Biochemist: The target is the UPF0102 protein EYG84_03000, from Bacteria candidate phyla.

Target sequence: MKNNPQNHRQIGDIGENQAVEFLEKLGYRILQQNFCIRGGEIDIIAKDGEIFIFVEVKTRNNQSFGIPEESISPQKLKFIQRSISLYLKQRHLSEFDTDFRIDLIAIESMKELSEIRHYKNAFVFDDF

Starting minibinder: MKERHDSEEVAEEFIDVLEESGLLDILIAALERKDKELARSILSENFPALKELLDARTGEDYKFSESGRERFLNLVAAIIRRRERR

Computed backbone of the complex, before any changes:
Amino acid sequence: MKNNPQNHRQIGDIGENQAVEFLEKLGYRILQQNFCIRGGEIDIIAKDGEIFIFVEVKTRNNQSFGIPEESISPQKLKFIQRSISLYLKQRHLSEFDTDFRIDLIAIESMKELSEIRHYKNAFVFDDF
Amino acid sequence: MKERHDSEEVAEEFIDVLEESGLLDILIAALERKDKELARSILSENFPALKELLDARTGEDYKFSESGRERFLNLVAAIIRRRERR
């Protein structure tokens, strides 16, 4: 049972669940997982007190190249921003009157152990 | 739905307020020179007065959290740069 299409989805779900556990141990409240829009999705939506935390989860494997810290491209950032705007609009929240940040969680799954790296504020506003 | 307030729509109204207040040309010049501190200062130091004009112009009472204001001002800068085709 080596190459089952369901294994790819199961691996991604496992990584996402590990990220949820990590965030819960930090004291964050998980509001939603897998918020989907046209052209993208937000993996985890959480709250730390009054601040929304929108989380991108990236699971590394041997075939993946790159370190997550610098992988948020301007294009990816635009997709994330649009997803956040829609999420807030659907809940009748003002995008500008709501405090939020975007975090990245990178999970490296090797053997029986996983390493979790948490990058707070992975999105940097620098349009000046 | 007439009461939907697209963030870019609000930012464009704010840019109109900047123009009517005589601050847009100075801001464009700062952005073209890549003087980020001056560009931020123009926007942040004048924000309370500009927000009052924005509210009066639109008939709204826009509210901004600390991080929301920063994001809004970055959006304003981005739209201005897009208009100048830089």

Structural biologist: Every structure and binding effect here is computed rather than measured.

Biochemist: Take the binder mutation S65→T: does predicted binding drop?

Structural biologist: Yes, it drops. S65, in a binder loop, hydrogen bonds to the backbone of target F96 and to D99, and rests against D97. With threonine, the binder cannot be placed reliably. Its extra methyl may crowd this closely fitted loop.

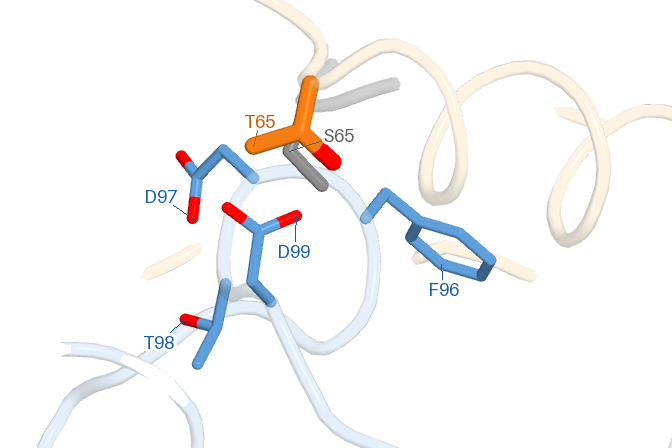
S65→T beside target F96, D97, T98 and D99, with the old side chain gray, the new one orange and target residues blue. Only one of the repeated predictions is pictured each time, with dashes for its possible hydrogen bonds; the text follows the consensus of the predictions, so the two can differ.

Biochemist: Does S65→Q push affinity up or down?

Structural biologist: Down, by prediction, and the binding arrangement is uncertain. Glutamine can hydrogen bond, but probably reaches too far to replace serine's short links to target F96 and D99.

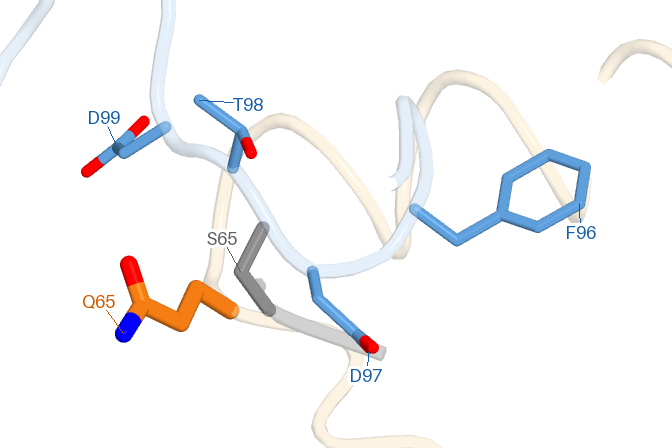
S65→Q with target F96, D97, T98 and D99.

Biochemist: Does S7→N leave binding unchanged?

Structural biologist: No, modelled binding goes down. S7, on the binder's first helix, lies against target F96. Asparagine yields no dependable complex, perhaps because a larger polar group sits poorly beside that ring.

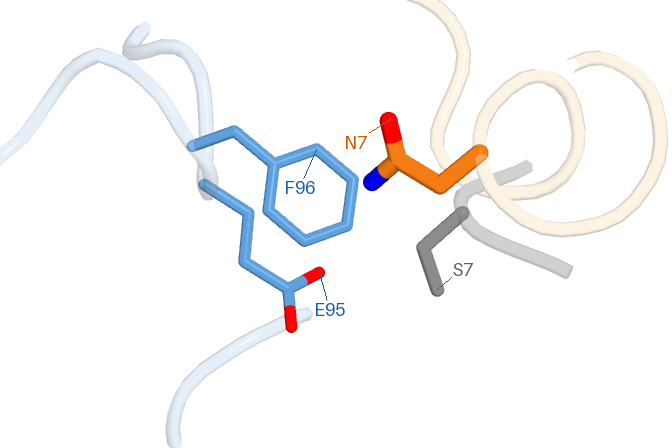
S7→N overlaid on the earlier pose, near target E95 and F96.

Biochemist: True or false: K63→Y would boost affinity.

Structural biologist: False; predicted affinity falls. The binder's loop residue K63 leans on target D97, and tyrosine leaves the docking in doubt. Losing a positive charge beside an aspartate could matter, although no salt bridge is modelled there.

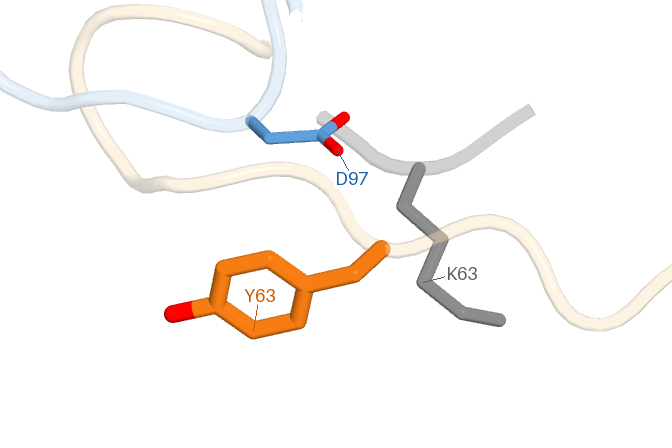
K63→Y next to target D97.

Biochemist: Is R71→Q a gain-of-affinity mutation?

Structural biologist: No, it reduces computed affinity. From the binder's fourth helix, R71 hydrogen bonds to the backbone of target E95 and T98 and contacts F100 and F125. Glutamine gives no trustworthy placement; it likely lacks the reach and the multiple hydrogen bond donors of arginine.

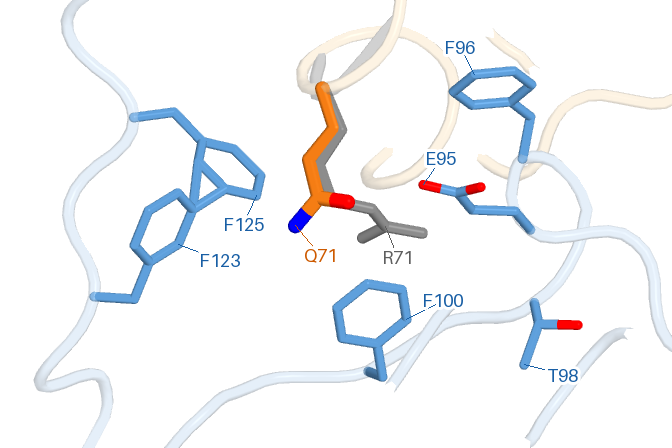
R71→Q overlaid on the earlier pose, among target E95, F96, T98, F100 and F125.

Biochemist: Judge E66→Q: does binding drop?

Structural biologist: Yes, the prediction is weaker, with no settled binding mode. E66, at the start of the binder's fourth helix, only grazes target D99. Removing a negative charge near an aspartate looks harmless, so the contacts don't explain this.

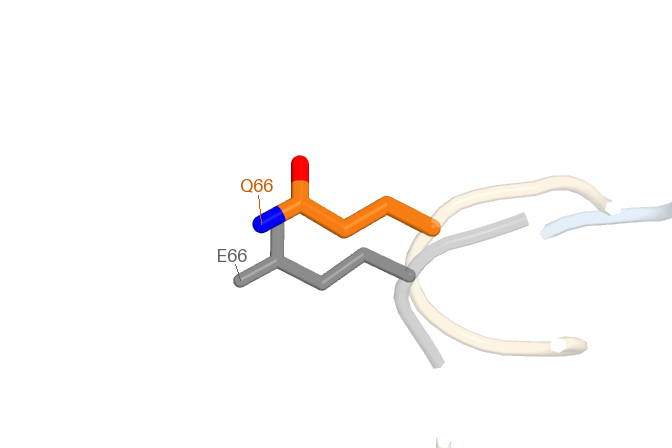
E66→Q, with no target residue close enough to draw.

Biochemist: Which way does S65→P move affinity?

Structural biologist: Down, in the model, and the complex is poorly defined. Proline has neither a hydroxyl nor a backbone NH, so it probably cannot keep serine's bonds to target F96 and D99. Threonine, glutamine and proline all trail serine, suggesting that both small size and hydrogen bonding matter.

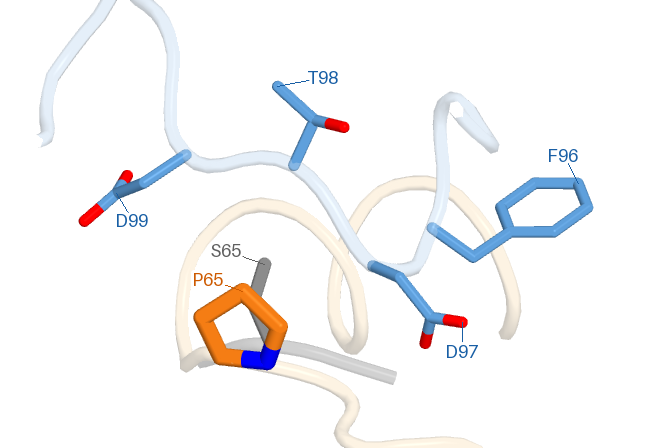
S65→P alongside target F96, D97, T98 and D99.

Biochemist: Is binding unchanged by R40→Q?

Structural biologist: Yes, it is predicted to stay about level. On the binder's third helix, R40 forms a salt bridge with target D126 and lies against F128. Glutamine keeps only the ring contact. Binder K36 also loses its bridge to D126, while N74 shifts from target F125 and D127 toward D126. Those bridges seem dispensable. The starting sequence remains the best design so far.

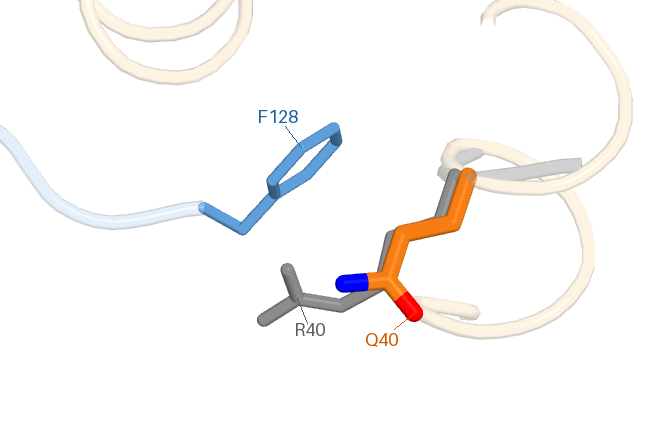
R40→Q near target F128, with the old binder overlaid on the new pose.

Biochemist: True or false: K2→L would raise affinity.

Structural biologist: True, predicted affinity rises. Neither side chain makes a lasting target contact from the binder's N-terminal loop, so the effect may be indirect. Binder S65, R71 and N74 gain contacts with target T98, F96 and D126, respectively. Binder L31 leaves target F128, and K36 and R40 lose their bridges to D126. This becomes the best design so far, and L2 carries forward.

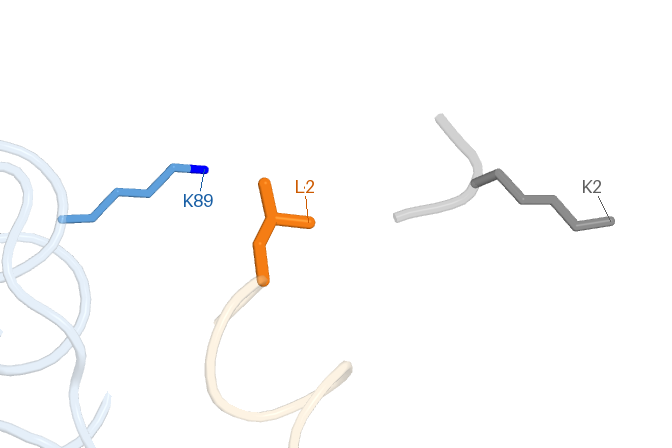
K2→L with target K89, the old binder overlaid on the new pose.

Biochemist: Does E3→F count as a gain in affinity?

Structural biologist: No, modelled affinity declines. E3, in the same binder loop, hardly reaches target E95. Phenylalanine settles against it, but the salt bridge from binder R4 to E95 disappears, as do the S65 contact with target T98 and the N74 bond to D126. The ring may disturb its neighbors, and the returning K36 and R40 bridges to D126 evidently don't compensate.

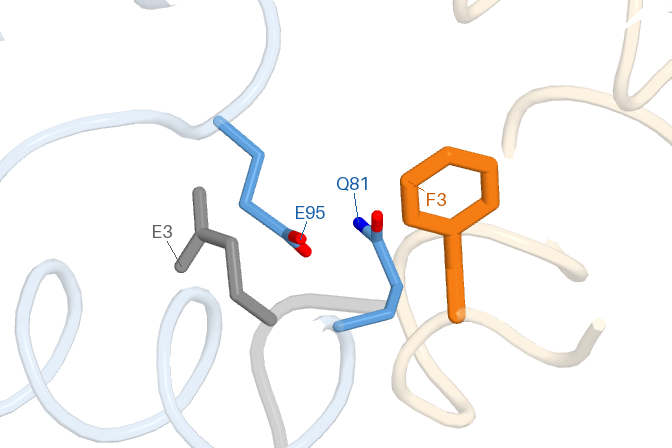
E3→F near target Q81 and E95, with the old binder overlaid on the new pose.

Biochemist: Consider L75→H: does binding fall?

Structural biologist: Yes, computed binding falls. L75, on the binder's fourth helix, just brushes target D126. Histidine contacts target F96 and binder Y62 gains a hydrogen bond to D97, but binder N74 loses its bond to the D126 backbone. Leucine may serve the binder's own packing better than a polar residue does.

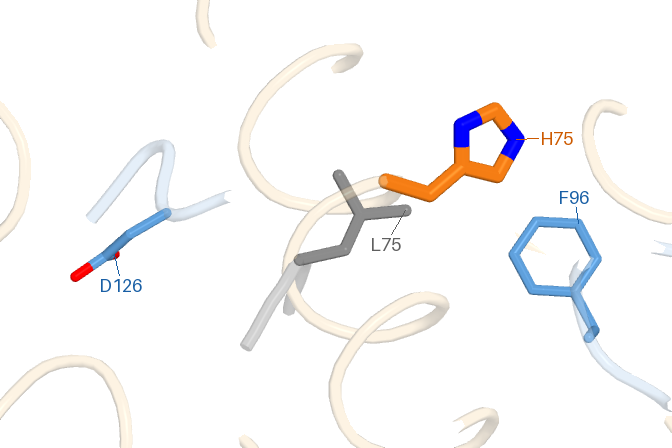
L75→H with target F96 and D126.

Biochemist: Does R71→I send affinity up or down?

Structural biologist: Sharply down, by prediction. In the best design so far, binder R71 bonds to the backbone of target E95, T98 and F100 and lies against F96 and F100. Isoleucine's side chain cannot hydrogen bond, and no convincing complex emerges. Together with glutamine, this suggests the site needs arginine's length and polar tip.

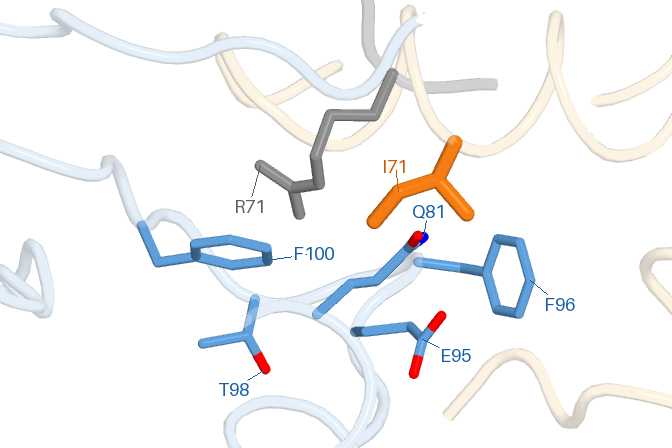
R71→I among target Q81, E95, F96, T98 and F100.

Biochemist: Does N74→L leave binding where it is?

Structural biologist: No, predicted binding weakens. N74, on the binder's fourth helix, bonds to the backbone of target D126 and touches D126 and F128. Leucine gives up the bond and adds contact with D127, while binder R4 loses its bridge to target E95. A bulky hydrophobic group may fit badly against two aspartates.

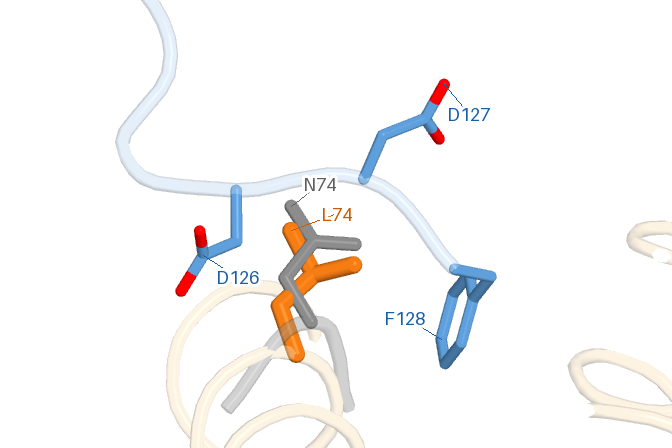
N74→L beside target D126, D127 and F128.

Biochemist: True or false: L73→E would strengthen binding.

Structural biologist: False; computed affinity drops steeply, and the binder's position becomes unclear. Binder L73, on the same helix, only skims target F128. Glutamate may be repelled by the target's acidic C-terminal end, or may disrupt the binder's hydrophobic packing.

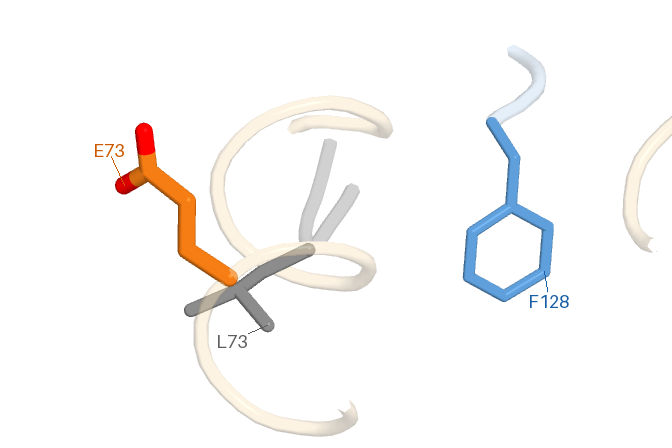
L73→E near target F128.

Biochemist: Is A77→H an affinity-raising mutation?

Structural biologist: No, it greatly reduces predicted affinity. Binder A77, one turn along, sits against target F128. Histidine gives no reliable fit, plausibly because it takes up the space that ring needs.

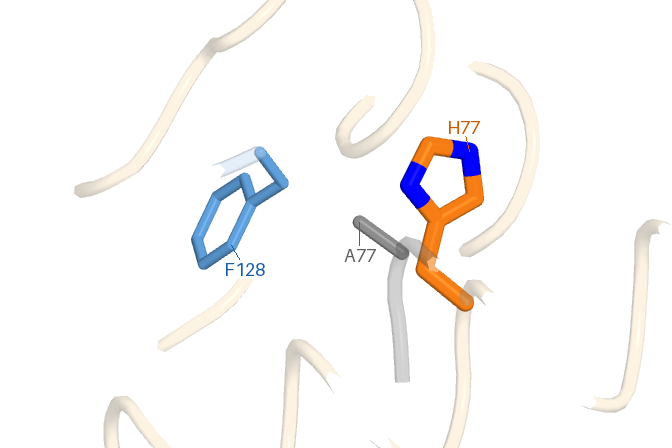
A77→H next to target F128.

Biochemist: Judge N74→A: does binding drop?

Structural biologist: No, it climbs substantially in the prediction. Alanine loses asparagine's bond to the target D126 backbone but still touches D126 and F128. Binder L73 now meets F128 and S65 adds a hydrogen bond to target D97, though R71 leaves F96. Leucine also loses the D126 bond yet fares worse, so small size probably matters, letting the helix sit closer. The best design so far now carries L2 and A74.

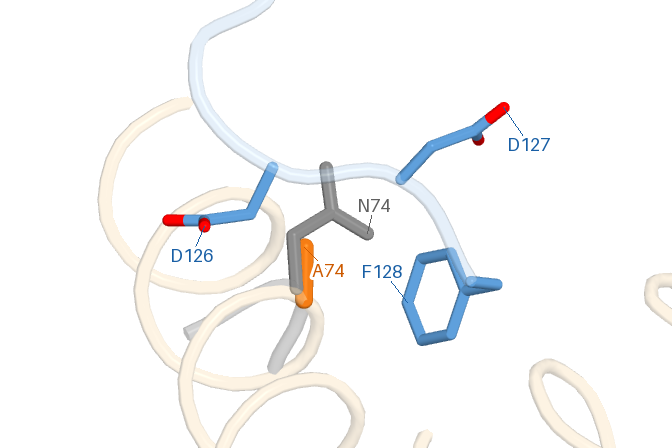
N74→A beside target D126, D127 and F128.

Biochemist: Does L2→Y take affinity up or down?

Structural biologist: Far down, as modelled. In the current complex, binder L2 rests on target F96 and its backbone bonds to S94. Tyrosine holds neither contact. Binder M1 also leaves target L93 and S94, and R4 stops packing against E95, although A39 gains contact with F128. The larger ring seems to dislodge the binder's N-terminus.

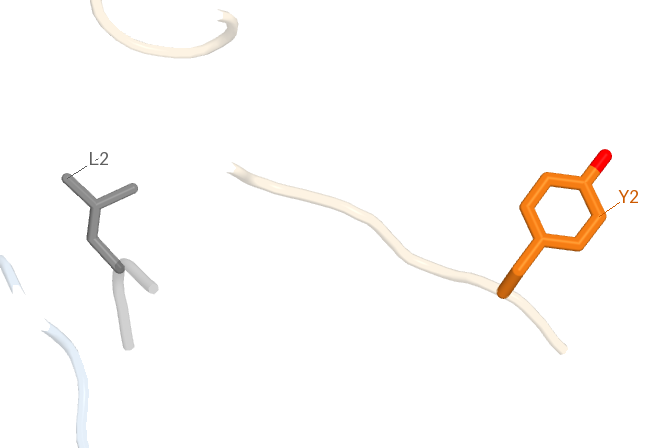
L2→Y, with the old binder overlaid on the new pose and no target residue close enough to draw.

Biochemist: Does binding stay the same with R40→V?

Structural biologist: No, predicted binding falls heavily, with no clear docking. Binder R40 now contacts only target F128. Glutamine preserves that contact in the earlier design, so charge is probably not the issue. Valine may be too short to cover the ring, and its branching suits a helix less well.

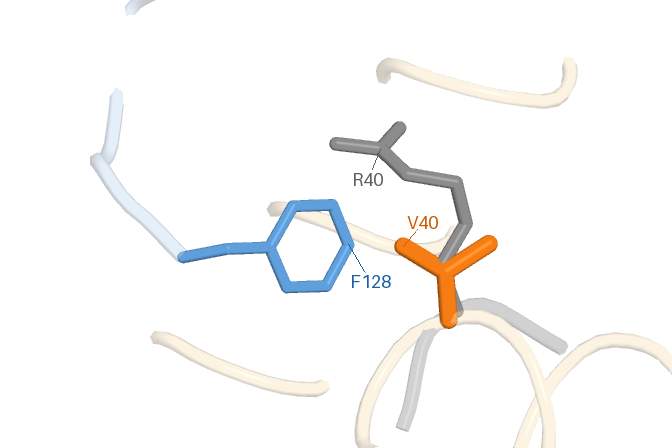
R40→V near target F128.

Biochemist: True or false: L75→R would boost affinity.

Structural biologist: False; computed affinity is much lower. Arginine replaces leucine's faint contact with target D126 by a salt bridge to E95, but binder M1 loses target L93 and S94, and L2 loses its bond to S94. As with histidine, a polar residue here adds a contact yet fares worse, perhaps by upsetting the binder's packing.

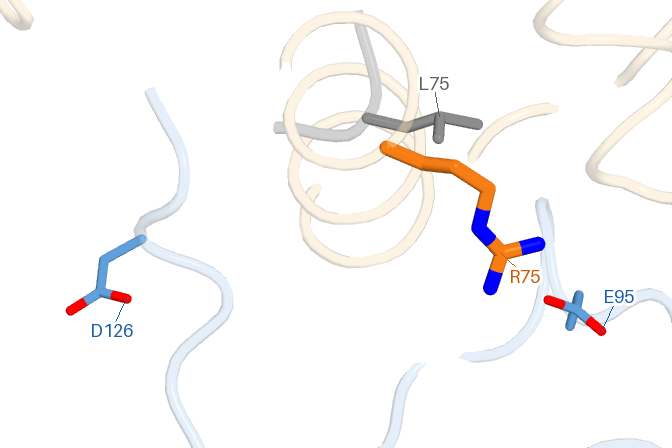
L75→R with target E95 and D126.

Biochemist: Which design comes out best overall?

Structural biologist: The one with K2→L and N74→A. It is predicted to bind far better than the start, with a confidently modelled interface.

Its sequence is: MLERHDSEEVAEEFIDVLEESGLLDILIAALERKDKELARSILSENFPALKELLDARTGEDYKFSESGRERFLALVAAIIRRRERR

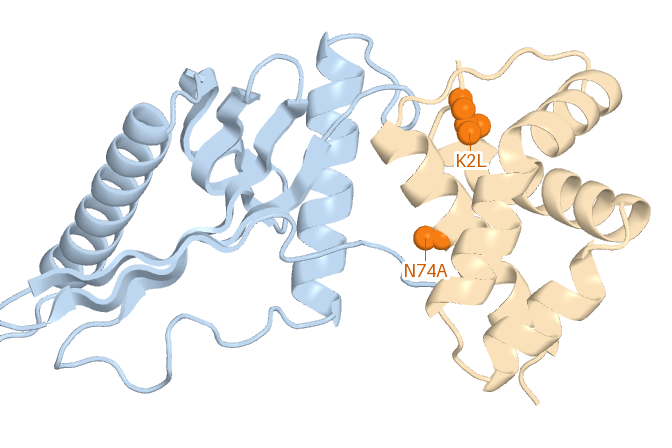
The whole final complex, with the target pale blue, the binder pale orange and the side chains that differ from the start as orange spheres.

Biochemist: What does this target want from a binder?

Structural biologist: The predictions favor holding two patches. Along target L93 to F100, they favor serine at binder position 65 for short hydrogen bonds and arginine at 71 to reach the target backbone, with S67 also bonding to D99. Binder L2, S7, F64 and F72 surround target F96, while R4 pairs with E95 and K63 lies against D97. Leucine suits position 2 better than lysine or tyrosine.

At the target's C-terminus, binder K36, R40, L43, L73, A74 and A77 enclose F128, and R81 bonds to the backbone of D127 and F128. Here the predictions favor alanine at 74 and 77, leucine at 73 and 75, and a fairly long side chain at 40, where charge seems optional.

They argue against replacing S65, E66 or R71, adding bulk at 7, 74 or 77, putting the tested aromatics at 2, 3 or 63, and making 73 or 75 polar. An added contact or salt bridge need not improve predicted binding; a close fit at both patches appears to matter more.